Designing a minibinder against a DUF6894 protein

A lone tryptophan sits at the end of a strand in the target, a DUF6894 domain-containing protein from Alphaproteobacteria. An 84-residue minibinder pairs its second strand with that strand and lays its first helix against a helical surface alongside. All structures and binding outcomes here are computed, not measured.

Target sequence: MPRFFIDSDDGNLHVHDDEGQDFPDAESARRLATAMLPDMAREKVASGDPSTFLVQVRDEAGVTLYQGTLSFVGAWRDPAASA

Starting binder: SKEAEVKAGGSTFEIKMSLNFKTPATPEQLLQAAKDLKDGLLDIADDIEDEDIREAHVKVVEEYFKPLIEELEKEVAKKEAAQN

The two are predicted to dock like this:
Amino acid sequence: MPRFFIDSDDGNLHVHDDEGQDFPDAESARRLATAMLPDMAREKVASGDPSTFLVQVRDEAGVTLYQGTLSFVGAWRDPAASA
Amino acid sequence: SKEAEVKAGGSTFEIKMSLNFKTPATPEQLLQAAKDLKDGLLDIADDIEDEDIREAHVKVVEEYFKPLIEELEKEVAKKEAAQN
């Protein structure tokens, strides 16, 4: 099975995958990487903190085959808060 | 990007979402990725305890993905029709 490397970045920590994982094909690796985006967002969506999440899939040659970015921005606005 | 607004006790919550792919991919692969992301983002809504924030999250996800998936479905259908 071919090996792919899945990097991620949640805005605070960038993880470079030096080990890799074996997948049946690149599409399987892409689907796993894509599923990481909602998981990284899980803790931040309710708090309203601005967040940008990135994942990418590299092959053994170091070529980026897939890159996905998800951004959330949430904010409470209260025009009377300081009054 | 897509935006939603929710009101709670005189305050409003705004949420914006944007999604970008940088890859040479077929329409079928992009459609599957969009569906997978939509499903995952709706799944995390079950973990949001605040009903107003949960509703805003669901609304943004649905508003973002509806036109994206419709466009990708048209591209897949167009490709399939051309093969008949």

Each candidate is compared with the parent, the best design so far. Mutations always refer to the binder.

Does the F13L and F21V candidate outperform the parent at binding? No, it is predicted to underperform. Both positions lie on the pairing strand. F13 covers target G74, A75 and W76, whereas leucine reaches only W76; valine at 21 still meets target Y66. Lost aromatic surface may be the cost, at either position.

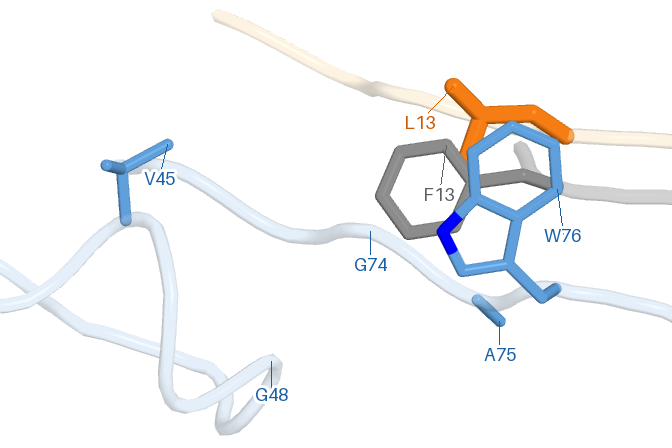
F13L near target G74, A75 and W76, with the old side chain gray, the new one orange and target residues blue. These views use one predicted model apiece and draw its polar contacts as dashes; only those that persist from model to model count as bonds in the text.

Might the E14M and M17L candidate bind more poorly? Yes, poorer binding is expected. Strand position 14 loses its salt bridge to target R77, and its backbone hydrogen bond moves from target A75 to V73, suggesting a shifted pairing. Leucine at 17 keeps target L70 but loses F72. Either mutation could be responsible.

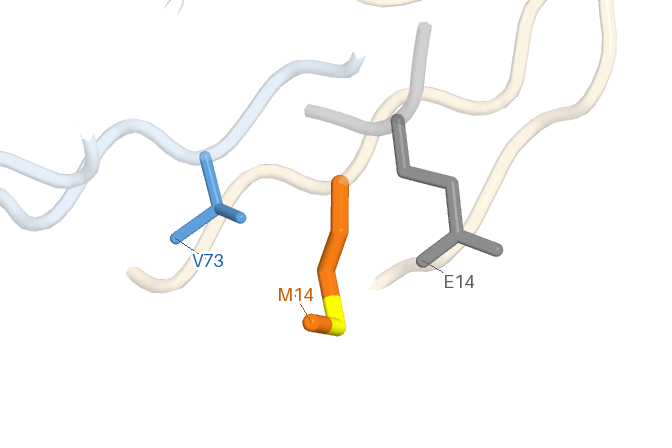
E14M beside target V73, with the old binder overlaid on the new pose.

If I introduce A8V and D47L, does binding go down? Yes, predicted binding drops. Position 8, on the first strand, touches target W76 either way. On the first helix, D47 trades a salt bridge with target R42 for leucine packing against R42 and V45, which may be a poor substitute for pairing the charge.

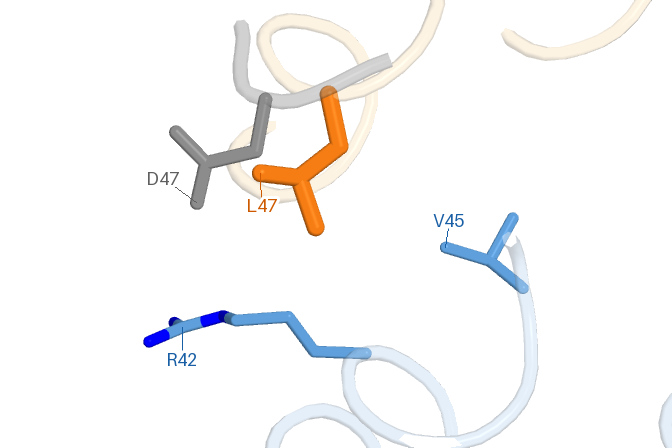
D47L with target R42 and V45.

Is S18Y something I'd regret ordering? Not really; predicted binding is about the same. This strand position keeps its backbone hydrogen bond to target S71, and the ring now rests against that serine. Binder T12 and D52 replace S11 against target W76, without evident benefit, so the parent stays.

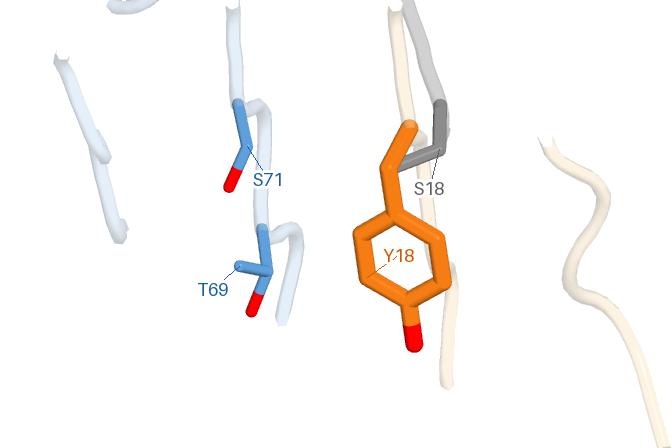
S18Y with target T69 and S71.

Could F21L with Y64S weaken the interaction? Yes, the pair is predicted to weaken it. Leucine at 21 still meets target Y66, and binder A33 and D36 gain contact with target R30. Position 64, on the second helix, has no stable target contact in either form. The contacts leave the decline unexplained, though both candidates lacking the F21 ring fare worse.

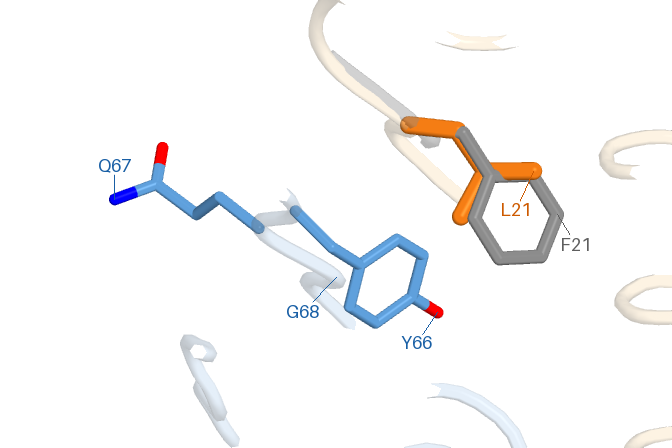
F21L near target Y66, Q67 and G68.

Does the M17I and A33I candidate outperform the parent? No, they are predicted to perform alike. Isoleucine at 17 holds target L70 but gives up F72, and binder F13 loses target G74. On the first helix, A33 only grazes target T34, while isoleucine reaches R30. Gains and losses may cancel, and neither mutation is kept.

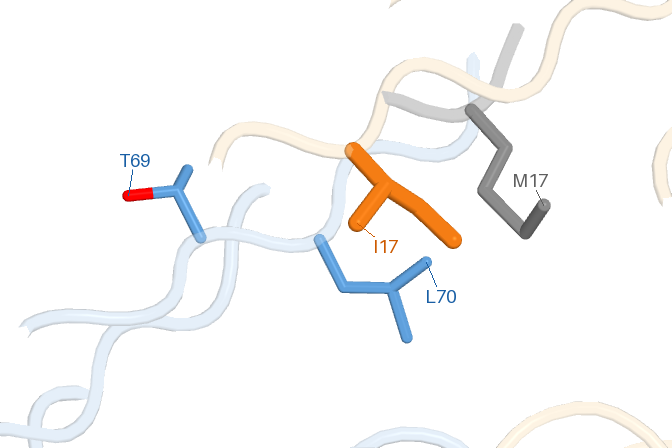
M17I near target T69 and L70, with the old binder overlaid on the new pose.

Might G10R bind more poorly? No; modelled binding is similar. The loop glycine just brushes target P79, and arginine only skims R77, D78 and P79. It forms no steady salt bridge with the aspartate, perhaps because the position is too peripheral. Glycine stays.

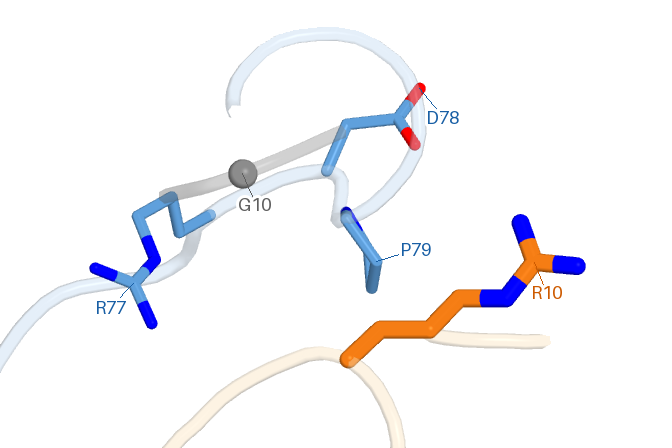
G10R near target R77, D78 and P79, with the old binder overlaid on the new pose.

If I introduce Q32W, does binding go down? Yes, it is predicted to drop. Both side chains lie against target R31 from the first helix, so the contacts offer no explanation. A flexible polar residue may simply suit this charged patch better than a bulky ring.

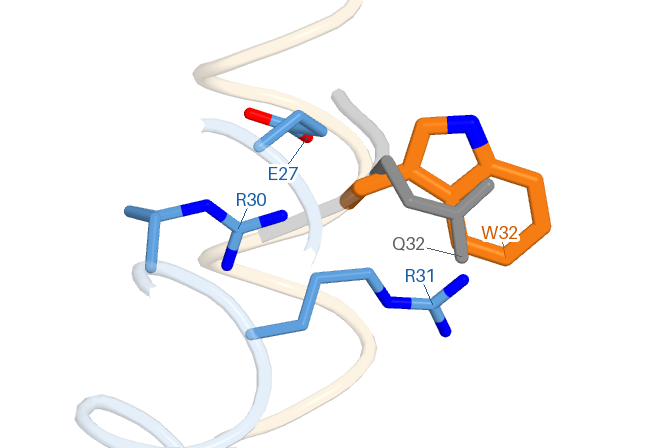
Q32W with target E27, R30 and R31.

Would I regret ordering S18M with L41F? Probably; predicted binding gets worse. L41, on the first helix, sits against target P38 and F72, whereas phenylalanine meets P38 and L70. The backbone bond at 18 moves from target S71 to T69, and binder I44 loses target A41. The interface appears to shift, though neither mutation can be singled out.

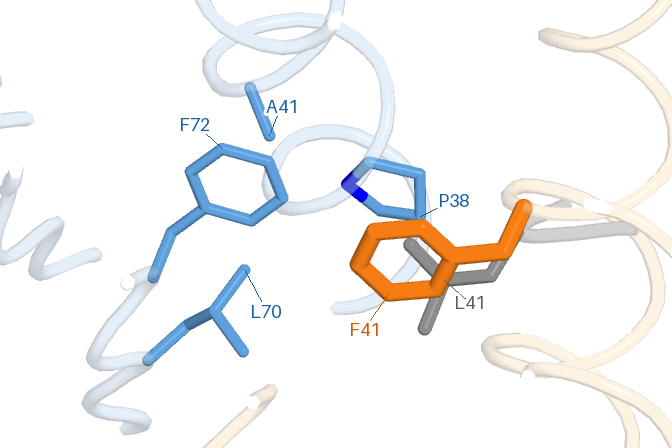
L41F among target P38, A41, L70 and F72.

Could I15V with Q29R weaken the interaction? Yes, weaker binding is expected. Strand position 15 still touches target F72 with a smaller side chain. On the first helix, arginine at 29 adds a salt bridge to target E27, and binder D36 gains one to target R30, while binder Q32 loses target R31. The added charge pairs apparently do not cover the cost of the other changes.

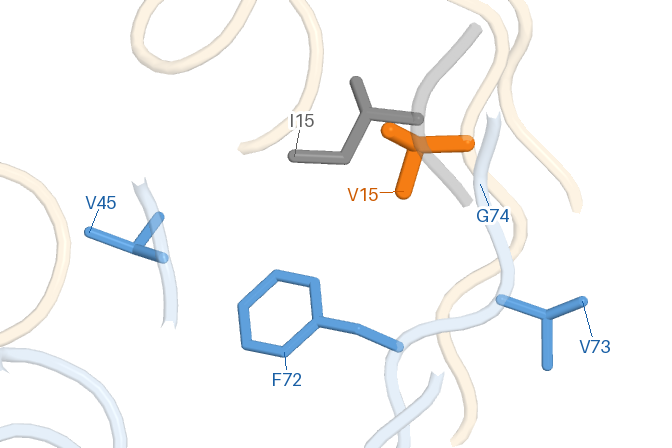
I15V near target V45, F72, V73 and G74.

Does I44G outperform the parent? No, it is computed to underperform. From the first helix, I44 nestles against target P38, A41 and R42; glycine scarcely reaches R42, and binder M17 also loses target L70. Removing the side chain probably leaves a gap, and glycine may loosen the helix too.

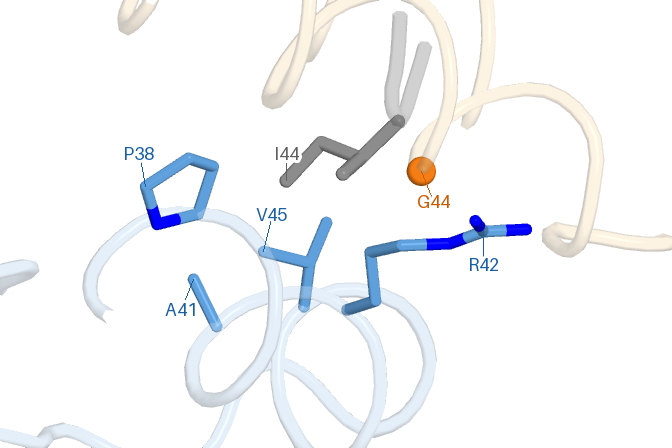
I44G with target P38, A41, R42 and V45.

Might the F13Y and H57F candidate bind more poorly? No; it is predicted to bind better, and it becomes the parent. Tyrosine keeps the contacts with target G74, A75 and W76. On the second helix, phenylalanine meets target V45 and F72 as histidine does, and binder D52 gains target W76. A less polar ring at 57 plausibly suits its hydrophobic neighbors, but the credit belongs to the pair.

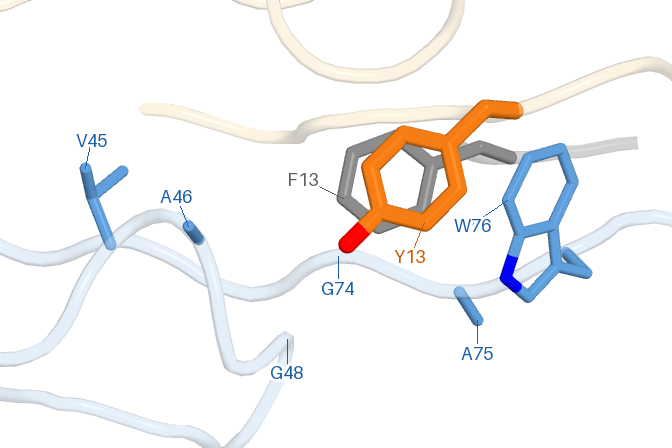
F13Y near target V45, A46, G74, A75 and W76.

If I introduce D36E into this parent, does binding go down? No, predicted binding holds steady. D36, on the first helix, forms a salt bridge with target R31, and the longer glutamate reaches R30 as well. Exposed salt bridges often add little because water competes for the charges, which may apply here. Aspartate stays.

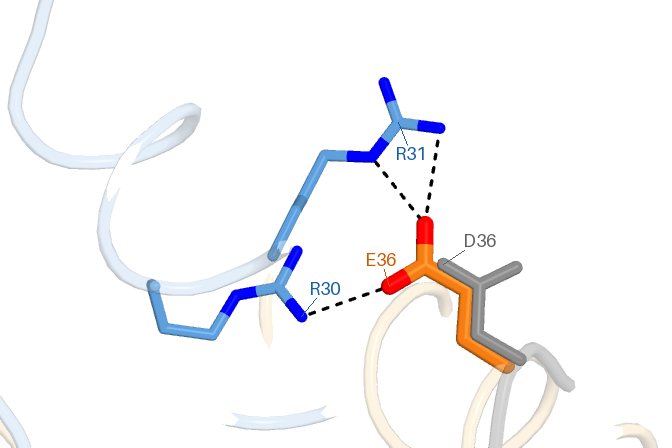
D36E with target R30 and R31.

Is Q29Y something I'd regret ordering? Probably; computed binding gets worse. Tyrosine rests against target E27 just as glutamine does, and binder I15 gains contact with target F72 and G74. The contacts do not account for this result, although both candidates with a larger residue at 29 fall behind.

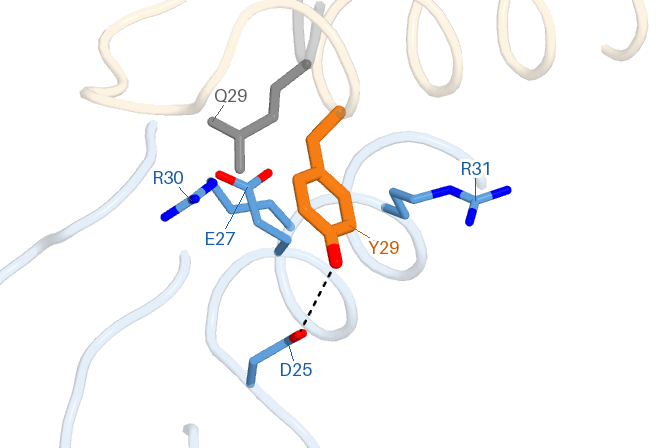
Q29Y near target D25, E27, R30 and R31.

Could L41K weaken the interaction? Yes, it is predicted to weaken it greatly. The parent's leucine lies against target P38, but the lysine candidate cannot be placed reliably on the target, so its contacts are unknown. The likely difficulty is burying a charge on a hydrophobic surface.

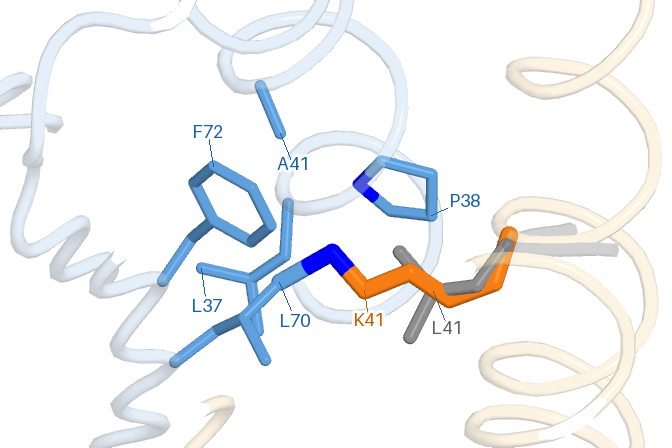
L41K with target L37, P38, A41, L70 and F72.

Does Y13L outperform the parent? No, it is expected to underperform. Leucine retains target W76 but loses G74 and A75, and binder D52 also parts from W76. This single mutation echoes the earlier F13L pair and suggests that an aromatic ring is better at spanning this stretch of small residues.

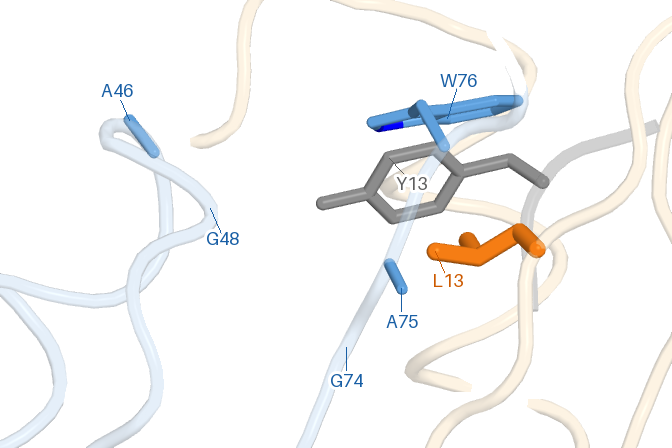
Y13L near target G74, A75 and W76.

Might I48M bind more poorly? Yes, poorer binding is expected. This loop position touches target V45 with either side chain, while binder D52 loses target W76. The local contact explains little, but compact, branched isoleucine may steady the loop better than flexible methionine.

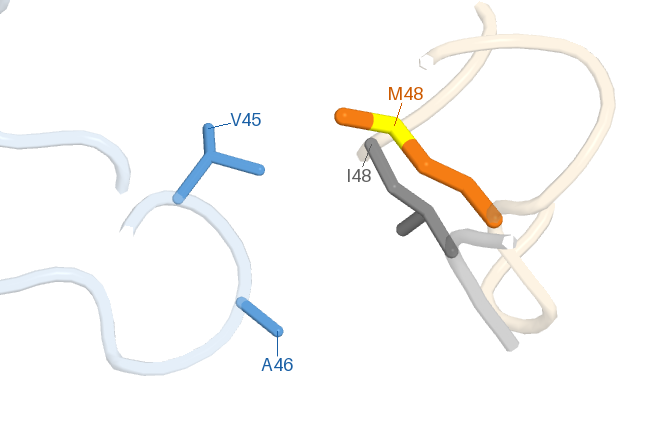
I48M beside target V45 and A46.

If I introduce A33L, does binding go down? No, predicted binding rises sharply, and the mutation is kept. Where alanine hardly reaches target T34, leucine fits against R30, T34 and Y66. Binder T23 also comes to rest on target R30, and binder Q29 hydrogen bonds to it. Leucine seems to fill a hollow between the target's helix and strand. The earlier isoleucine reaches only R30, so shape may matter, although its partner M17I clouds the comparison.

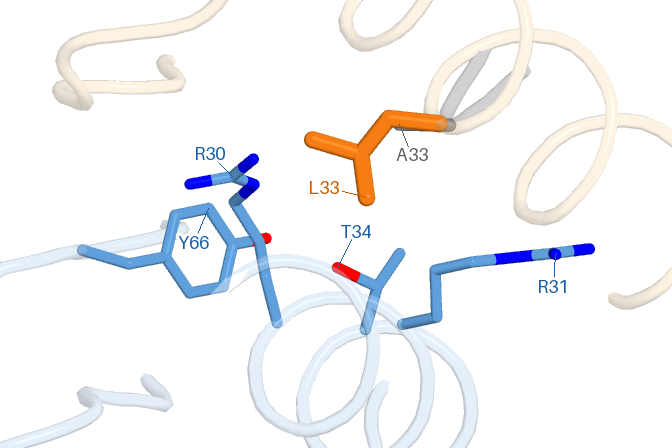
A33L among target R30, R31, T34 and Y66.

The best design carries F13Y, A33L and H57F. It is predicted to bind far better than the start, with a confidently modelled interface.

Final binder: SKEAEVKAGGSTYEIKMSLNFKTPATPEQLLQLAKDLKDGLLDIADDIEDEDIREAFVKVVEEYFKPLIEELEKEVAKKEAAQN

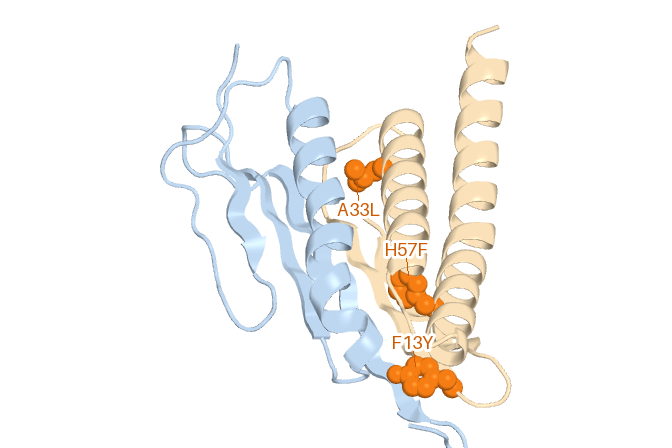
The whole final complex, with the target pale blue, the binder pale orange and side chains that differ from the start as orange spheres.

For this target, the predictions favor a binder whose backbone at positions 12, 14, 16, 18, 20 and 22 pairs with target R77, A75, V73, S71, T69 and Q67, respectively. Along that stretch they favor an aromatic ring at 13 over target G74 to W76. Paired mutations give more tentative support to M17 against target L70 and F72, and to F21 against target Y66.

Beside the strand, they favor well-fitted hydrophobic side chains: leucine at 33 between target R30, T34 and Y66, leucine at 41 and isoleucine at 44 around target P38, and isoleucine at 48 on target V45. Phenylalanine at 57, against target V45 and F72, is favored together with tyrosine at 13. The best design also keeps acidic residues at 14, 36 and 47 opposite target R77, R31 and R42.

The predictions argue most strongly against lysine at 41, and also against stripping the side chain from 44, replacing the ring at 13 with leucine, or putting bulky aromatics at 29 and 32. Candidates with extra salt bridges show no predicted gain, while the largest comes from extending the hydrophobic packing at 33.